The target is a YdhG-like domain-containing protein from *Pseudoalteromonas*. The site considered here brings together a helix and tail at the C-terminal end of the sequence, the end of an earlier helix with its following loop, and neighbouring strands.

Target sequence: MSLKTQANQITLVECLHNVETKREDEAKTLLALFTKVTNEQAVVWGKDIIGFGHYTYKHNSGSSEKWPLTGFSPRKTKLCIYIMPGFEDETIKTLLNQLGKHSLGKSCLYITNLAKVDLTILAQIITRSLNIMQQRYPQL

The binder is an antibody Fv, with the starting sequence: VH: QVQLVQSGAEVKKPGASVKVSCKAFGYTLTDFPIHWVRQAPGQGLEWVGWINTDTGETNYAQKFQGRVTMTRDTSISTAYMELSRLRSDDTAVYYCARRGKMRKSGVIWGQGTMVTVSS VL: DIQMTQSPSSVSASVGDRVTIACRASESIDDELNWYQQRPGKAPQLLIYAAGNLVSGVPSRFSGSGSGTDFTLTINSLQPEDFATYYCQQRDNGTRTFGGGTKLEIK

This is the structural model for those sequences.
Amino acid sequence: MSLKTQANQITLVECLHNVETKREDEAKTLLALFTKVTNEQAVVWGKDIIGFGHYTYKHNSGSSEKWPLTGFSPRKTKLCIYIMPGFEDETIKTLLNQLGKHSLGKSCLYITNLAKVDLTILAQIITRSLNIMQQRYPQL
Amino acid sequence: QVQLVQSGAEVKKPGASVKVSCKAFGYTLTDFPIHWVRQAPGQGLEWVGWINTDTGETNYAQKFQGRVTMTRDTSISTAYMELSRLRSDDTAVYYCARRGKMRKSGVIWGQGTMVTVSS
Amino acid sequence: DIQMTQSPSSVSASVGDRVTIACRASESIDDELNWYQQRPGKAPQLLIYAAGNLVSGVPSRFSGSGSGTDFTLTINSLQPEDFATYYCQQRDNGTRTFGGGTKLEIK
């Protein structure tokens, strides 16, 4: 994720306009899924991150940055699902074994074909990720 | 429905300790941190600290460092706040609190526990 | 810790009045300021989060504004249930500091 990524640089409509036709249906499906799970409105971060919620990360220097709690990017070759805690959590590992076809980066869950994954399991992964983030960045 | 239920009122002498409990109902305790806030009679709200209920990690307001200990027992869905070396100005209602699932859902508060410190 | 200064400490007003309450942070907290309402004998209730966002169910006569160090809560057309104490609270640096409160009393 870019250190310069900021919210509201473009609208959701503008972001979705740039999505390839084959990704449009998958993006709408994920938009509905994330909205239901997070109970947040989508906000675009940078040019292609459709984010839900936010938290404040404080640098050692004392400066602060805001980041999306979770979200997705409908890229040309794959969907990127942002799981900010990463994938070391045992509950997330168990759910990933049930998810279907995917690959992992550092904080990104990559899906090349949404039809090859169980959306109920994906919703549970997102929910667990949010619970972990709520503990790391508690809000009152 | 989600609810936080606190232990009953306590009367303590200066120099003693108090341990207030906060039992969670309607959700899994480890899903959300627990905050502690106090309010002296006729005074404002004062944040004491919070506990990561999954890991047990804590963060205390500077004023309470060295005197407060927050713990939890996940097996009975209960968080605790212990305040030591009590003095009369620790007399207050102590609340536990948890935020709602989303910010627009507000905050869930326990009913409060009155702690009175008097000689 | 960041210090929060509220003013005034009390306000006397009538039903139907407009009231504005101010809150100042000792250093910038961006928009990470909450407003709480507390009725006598009750736990506080969150009204506004992130400076200007209403919690679900809060009447539209409540509004918040500001960023950085200076924030306001405005209540338009006061109702009898609005007579309470109001607190601001910051959360920007990982701590939670409350202002001293503003007691809103019926005139």
């Amino acid at each position: 994720m870019s250190l310069k990524t900021q919210a509201n640089q473009i609208t959701l409509v503008e972001c979705l306009h740039n999505v390839e036709t084959k990704r449009e249906d998958e993006a709408k499906t994920l938009l509905a899924l994330f909205t239901k799970v997070t109970n947040e409105q989508a906000v675009v971060w940078g040019k292609d991150i459709i984010g839900f919620g936010h938290y404040t990360y404080k640098h050692n220097s004392g400066s602060s940055e805001k980041w999306p709690l979770t979200g997705f990017s409908p890229r040309k070759t794959k969907l990127c699902i942002y799981i900010m805690p990463g994938f070391e959590d045992e509950t997330i590992k168990t759910l990933l074994n049930q998810l279907g076809k995917h690959s992992l980066g550092k904080s990104c869950l990559y899906i090349t074909n949404l039809a090859k994954v169980d959306l109920t399991i994906l919703a549970q992964i997102i929910t667990r990720s949010l619970n972990i983030m709520q503990q790391r960045y508690p809000q009152l | 429905q989600v609810q936080l239920v606190q232990s009953g009122a306590e009367v303590k002498k200066p120099g003693a300790s108090v341990k207030v409990s906060c039992k969670a109902f309607g959700y899994t305790l480890t899903d959300f941190p627990i905050h502690w806030v106090r309010q002296a009679p006729g005074q404002g709200l004062e944040w004491v600290g919070w506990i990561n209920t999954d890991t047990g990690e804590t963060n205390y307001a500077q004023k309470f460092q060295g005197r407060v200990t927050m713990t939890r027992d996940t097996s009975i869905s209960t968080a605790y706040m212990e305040l030591s070396r009590l003095r009369s100005d620790d007399t207050a209602v102590y609340y536990c609190a948890r935020r709602g699932k989303m910010r627009k859902s507000g905050v869930i508060w326990g009913q409060g526990t009155m702690v009175t410190v008097s000689s | 810790d960041i210090q929060m200064t509220q003013s005034p400490s009390s306000v006397s007003a009538s039903v139907g009045d407009r009231v504005t309450i101010a809150c100042r942070a000792s250093e910038s907290i961006d928009d990470e300021l909450n407003w709480y309402q507390q009725r006598p004998g009750k736990a506080p209730q969150l009204l506004i989060y992130a400076a200007g966002n209403l919690v679900s169910g809060v009447p539209s006569r409540f509004s918040g504004s500001g960023s950085g160090t200076d924030f306001t809560l405005t209540i338009n057309s006061l109702q009898p249930e609005d007579f309470a104490t109001y607190y601001c609270q910051q959360r920007d640096n990982g701590t939670r500091t409350f202002g001293g409160g503003t007691k809103l009393e019926i005139k």

Numbering runs sequentially along each chain. H: and L: mark the antibody's heavy and light chains, and residues without a prefix belong to the target. All structures and binding effects are computed, and none has been measured. Each mutant is made from the running best and compared with it.

## Mutant 1: L:R91N

Asparagine replaces an arginine in CDR-L3, whose contacts are unknown because the starting design cannot be placed reliably on the target. Predicted affinity increases, and the mutant becomes the running best. L:N91 lies against Q139 and hydrogen-bonds to the backbone of L140. A compact, neutral amide probably fits beside the target's tail more easily than a long, charged side chain.

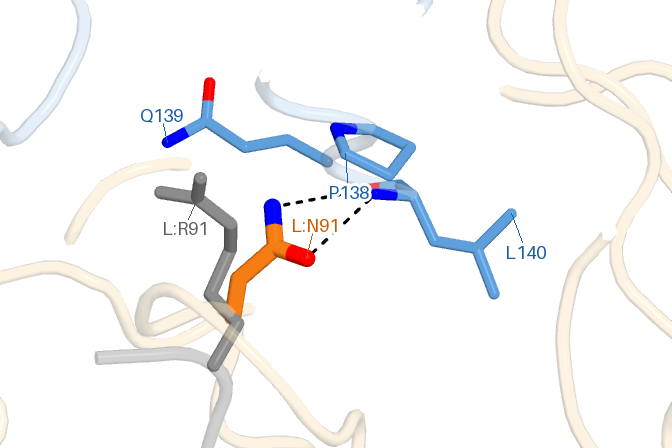
L:R91N beside P138, Q139 and L140, with the old side chain in gray, the new one in orange and target residues in blue. Here and below, any dashes link polar atoms that lie close in one sampled model; the discussion ignores those that don't recur across predictions.

## Mutant 2: H:P33S

This change puts serine in place of a CDR-H1 proline that rests against Q134, Q135 and P138. Predicted affinity falls, so proline stays. The mutant has no dependable binding geometry, perhaps because serine supplies neither the ring's nonpolar surface nor its restraint on the backbone.

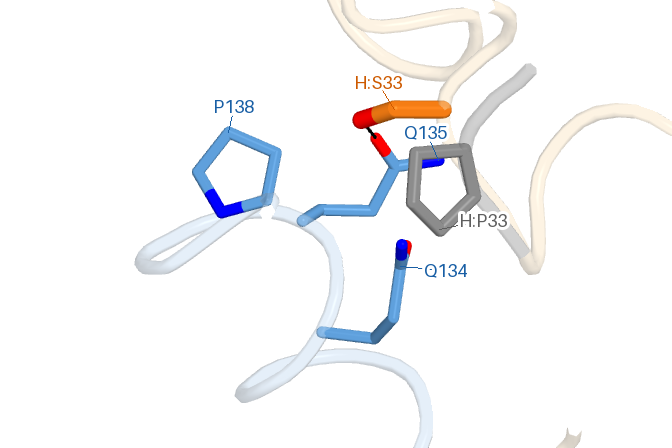
H:P33S with target residues Q134, Q135 and P138.

## Mutant 3: H:N52D

H:N52, which contacts Q135 from CDR-H2, becomes aspartate. The predicted effect is strongly negative, and the change is dropped. The modelled complex is too uncertain to assign contacts. Since the side chains are nearly the same size, the likely cause is the added charge or the loss of the amide's hydrogen-bond donor.

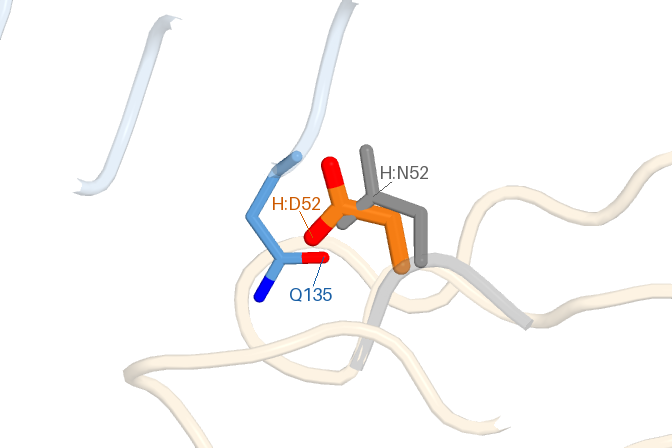
H:N52D next to target Q135.

## Mutant 4: H:T53P

Proline replaces H:T53, which hydrogen-bonds to Q135 through both its backbone and its side chain. This is expected to hurt binding, and threonine is retained. No reliable placement emerges. Proline has neither a backbone NH nor a hydroxyl, so it plausibly leaves the Q135 amide without these partners.

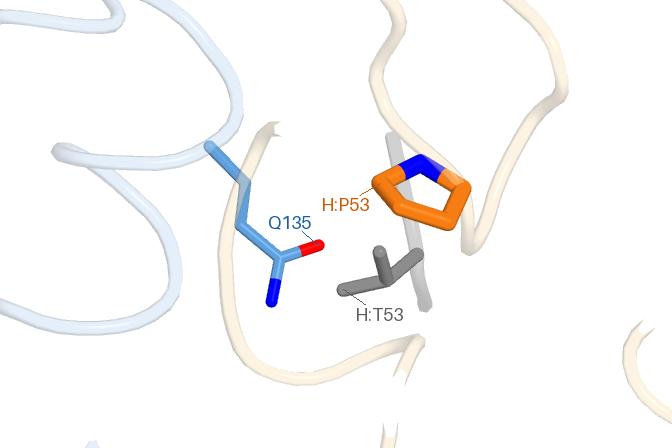
H:T53P next to target Q135.

## Mutant 5: H:T53V

The same threonine, with its hydrogen bonds to Q135, is changed to valine. Predicted affinity decreases, leaving the running best as it was. The binding geometry is again uncertain. Valine preserves the branched shape and backbone NH, so the two substitutions together suggest that the hydroxyl matters.

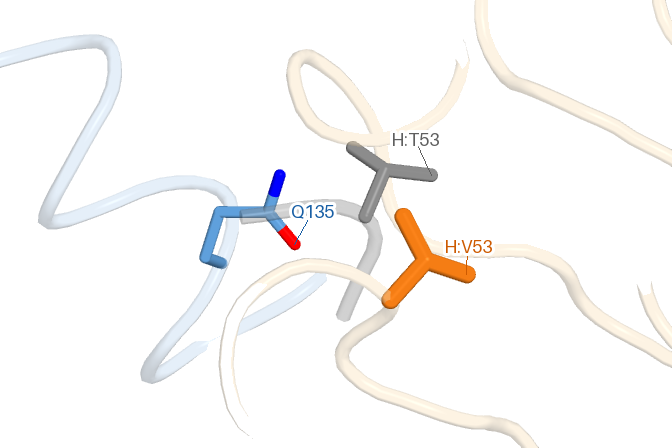
H:T53V shown with target Q135.

## Mutant 6: L:N91Q

Glutamine lengthens the side chain that touches Q139 and bonds to the L140 backbone. Predicted affinity is about the same, and asparagine stays. L:Q91 makes the same contacts, suggesting that either amide suits this position. Elsewhere, H:D54 meets Q135 and L:D30 pairs with K66, while contacts of H:H35 with P138, H:R99 with L140 and L:E32 with Q139 are lost.

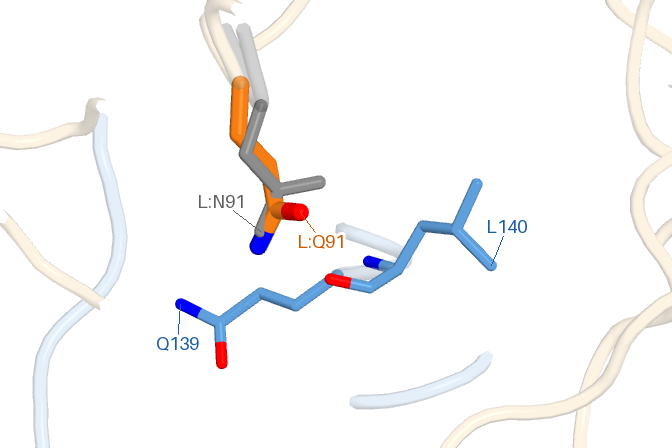
L:N91Q with target residues Q139 and L140.

## Mutant 7: L:D92L

In CDR-L3, leucine replaces an aspartate that forms a salt bridge with K58. Predicted affinity rises, and the change is carried forward. L:L92 packs against T56 and K58, while CDR-L1 gains salt bridges from L:E27 to K58 and from L:D30 to K66, plus a hydrogen bond from the L:S28 backbone to K58. Lysine has a hydrocarbon stem as well as a charged tip, and leucine may cover the stem while nearby groups satisfy the charge.

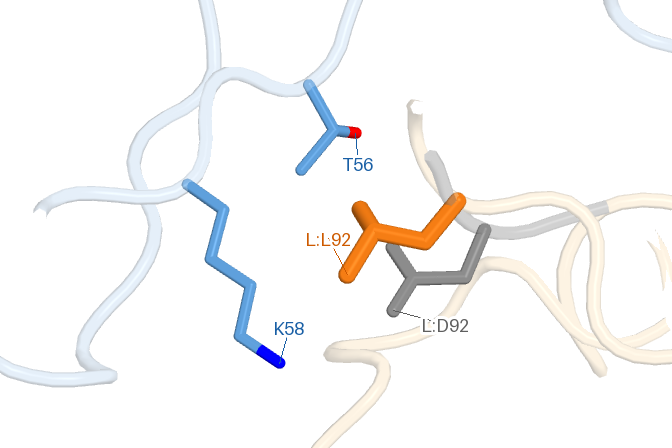
L:D92L with target residues T56 and K58.

## Mutant 8: L:N91R

Arginine returns in place of the asparagine that engages Q139 and L140, now with L:L92 beside it. Predicted affinity falls sharply, so L:N91 is kept. As in the starting design, the antibody has no well-defined position on the target. Arginine appears to fit poorly here whether its neighbour is aspartate or leucine.

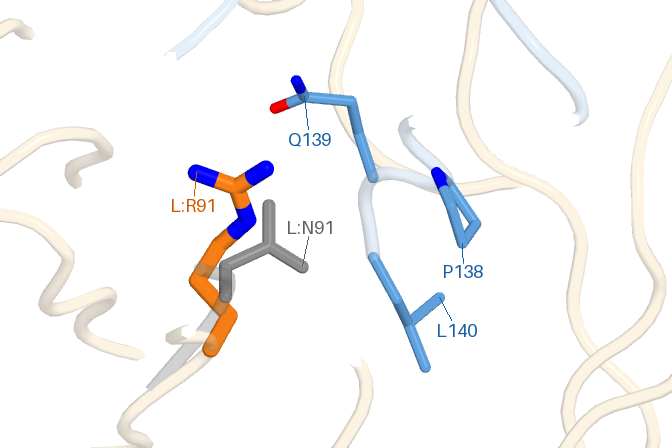
L:N91R beside target residues P138, Q139 and L140.

## Mutant 9: L:E32A

L:E32 in CDR-L1, hydrogen-bonded to T56 and Q139, is shortened to alanine. The predicted effect is negative, and glutamate remains. Alanine makes no lasting target contact. H:R103, L:N91 and L:R96 gain hydrogen bonds to the tail, but H:F32 loses Q134 and H:H35 loses P138. The glutamate probably helps seat the antibody by linking a target strand to the tail.

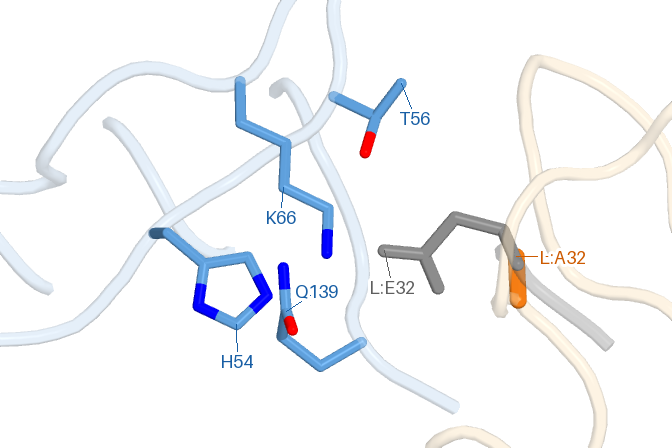
L:E32A among target residues H54, T56, K66 and Q139.

## Mutant 10: L:D30S

Serine replaces a CDR-L1 aspartate that touches T56 and forms a salt bridge with K66. Predicted affinity holds roughly steady, and the change is not adopted. L:S30 only grazes T56, S64 and K66, while H:R99 gains contact with Q134. The salt bridge may contribute little overall, as is common for charge pairs exposed to water.

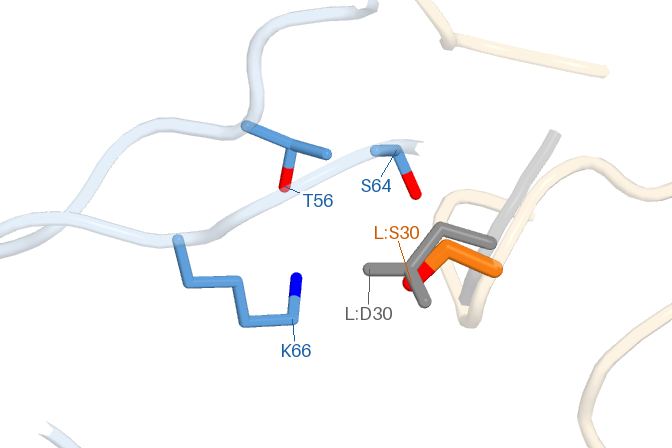
L:D30S with target residues T56, S64 and K66.

## Mutant 11: H:D54P

H:D54, the CDR-H2 salt-bridge partner of R128, becomes proline. The change is expected to hurt and is set aside. Proline sits against Q135 instead. New contacts join H:F32 to Q135 and H:K101 to V37, and H:M102 shifts from N39 to T38, but L:E27 and L:S28 lose their bonds to K58. The cost may reflect both the missing charge pair and a shift across the interface.

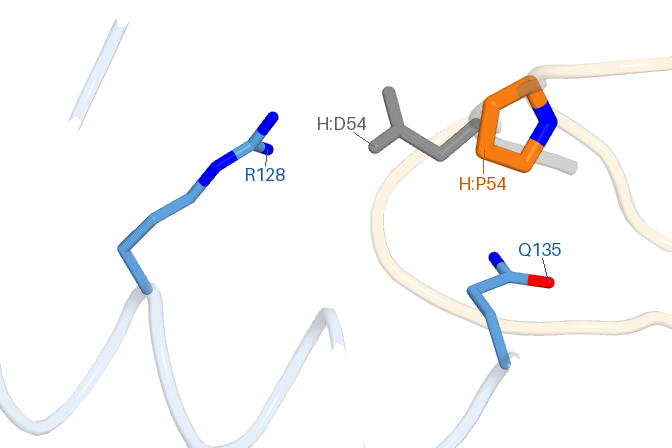
H:D54P with target residues R128 and Q135.

## Mutant 12: H:M102Y

Tyrosine replaces a CDR-H3 methionine that lies against N39. Predicted affinity decreases greatly, and the running best is unchanged. With no trustworthy model of the complex, contacts cannot explain the result, although a rigid aromatic ring may be too bulky beside this target loop.

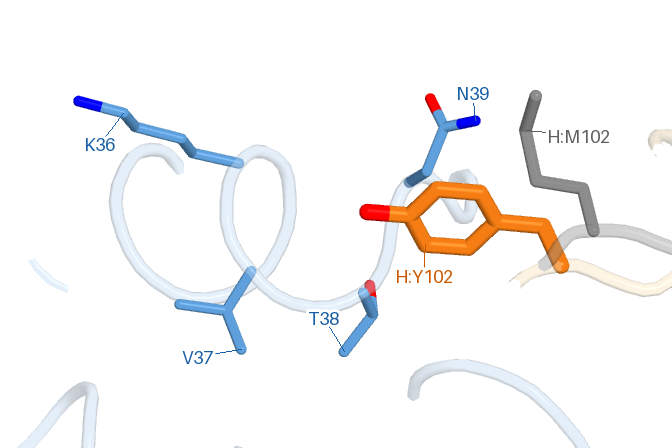
H:M102Y near target residues K36, V37, T38 and N39.

## Mutant 13: H:M102G

Glycine at the same position removes the side chain that touches N39. Predicted affinity increases substantially, making this the running best. H:G102 itself scarcely brushes T38, N39 and E40, but its neighbour H:K101 now hydrogen-bonds to the K36 backbone and, through its own backbone, to N39. Farther away, H:H35 switches its hydrogen bond from the backbone of P138 to that of Q139, and H:F32 loses Q134. Less bulk, or greater backbone freedom, probably lets CDR-H3 settle against the target, consistent with the tyrosine result.

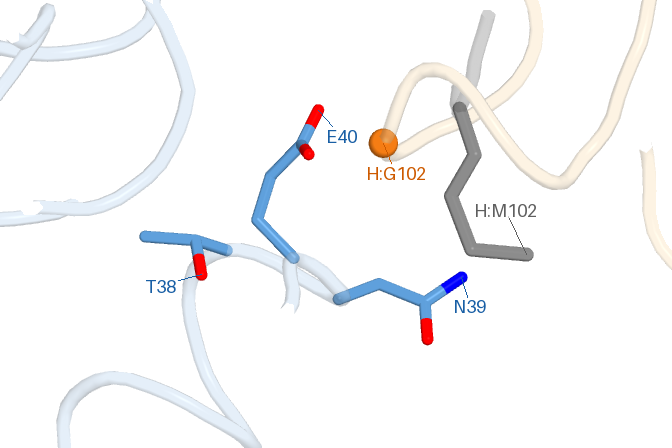
H:M102G near target residues T38, N39 and E40.

## Mutant 14: H:R103Q

Glutamine replaces H:R103, which contacts G53, hydrogen-bonds to H54 and holds E40 through packing, a salt bridge and a backbone hydrogen bond. The predicted effect is about neutral, so arginine stays. H:Q103 keeps the packing and backbone bond with E40 and bonds to both the side chain and backbone of H54. The salt bridge and G53 contact disappear, as does the bond from H:K101 to K36. Added hydrogen bonding may compensate for the missing charge.

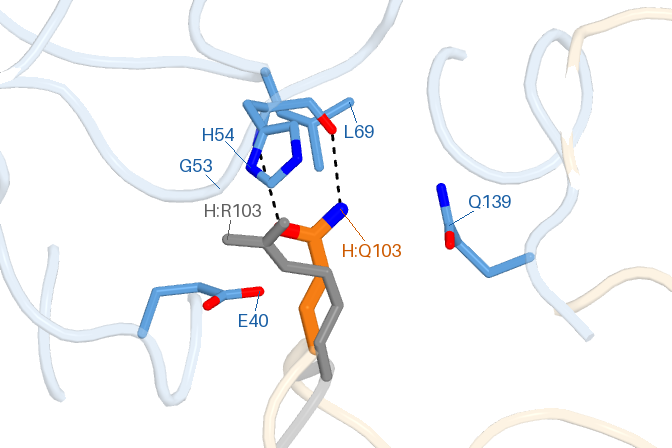
H:R103Q among target residues E40, G53, H54, L69 and Q139.

## Mutant 15: L:D30S

The aspartate paired with K66 again becomes serine, this time with H:G102 present. Predicted affinity is essentially unchanged, and aspartate is retained. Serine makes only glancing contact with T56 and K66, while L:D31 packs against K66 and L:Q89 against L140. The adjacent L:D31 may be enough to engage the lysine.

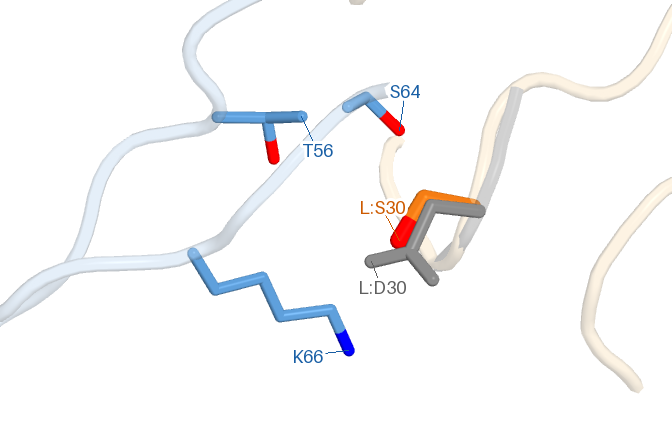
L:D30S beside target residues T56, S64 and K66.

## The resulting design and its interface

The best design overall is mutant 13, which combines L:R91N, L:D92L and H:M102G. Its predicted affinity is far above that of the start, and its interface is modelled with confidence.

Final sequence: VH: QVQLVQSGAEVKKPGASVKVSCKAFGYTLTDFPIHWVRQAPGQGLEWVGWINTDTGETNYAQKFQGRVTMTRDTSISTAYMELSRLRSDDTAVYYCARRGKGRKSGVIWGQGTMVTVSS VL: DIQMTQSPSSVSASVGDRVTIACRASESIDDELNWYQQRPGKAPQLLIYAAGNLVSGVPSRFSGSGSGTDFTLTINSLQPEDFATYYCQQNLNGTRTFGGGTKLEIK

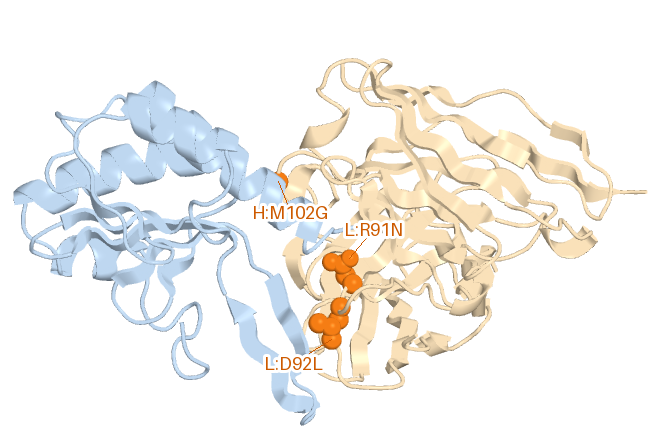
The whole final complex, with the target in pale blue, the antibody in pale orange and side chains that differ from the start as orange spheres.

The predictions favor a binder that surrounds the target's tail, P138 to L140. An amide side chain suits L:91, with H:H35, L:N34, L:Y36 and L:R96 also bonding to the tail's backbone and H:W50, H:V107 and L:F98 providing nonpolar packing. Along the preceding helix, the preferred residues are proline at H:33, neutral asparagine at H:52 and hydroxyl-bearing threonine at H:53 around Q135, with an acid at H:54 facing R128.

On the strands, the models favor leucine at L:92 against T56 and K58, and a hydrogen-bonding glutamate at L:32. Beside the N39 loop they favor glycine at H:102, leaving its neighbours to make the polar contacts. Charge appears less important at L:30 and H:103, which tolerate serine and glutamine respectively. The substitutions predicted to cost most are arginine at L:91, aspartate at H:52 and tyrosine at H:102, followed by those that remove the ring of H:P33 or the polar groups of H:T53, H:D54 and L:E32.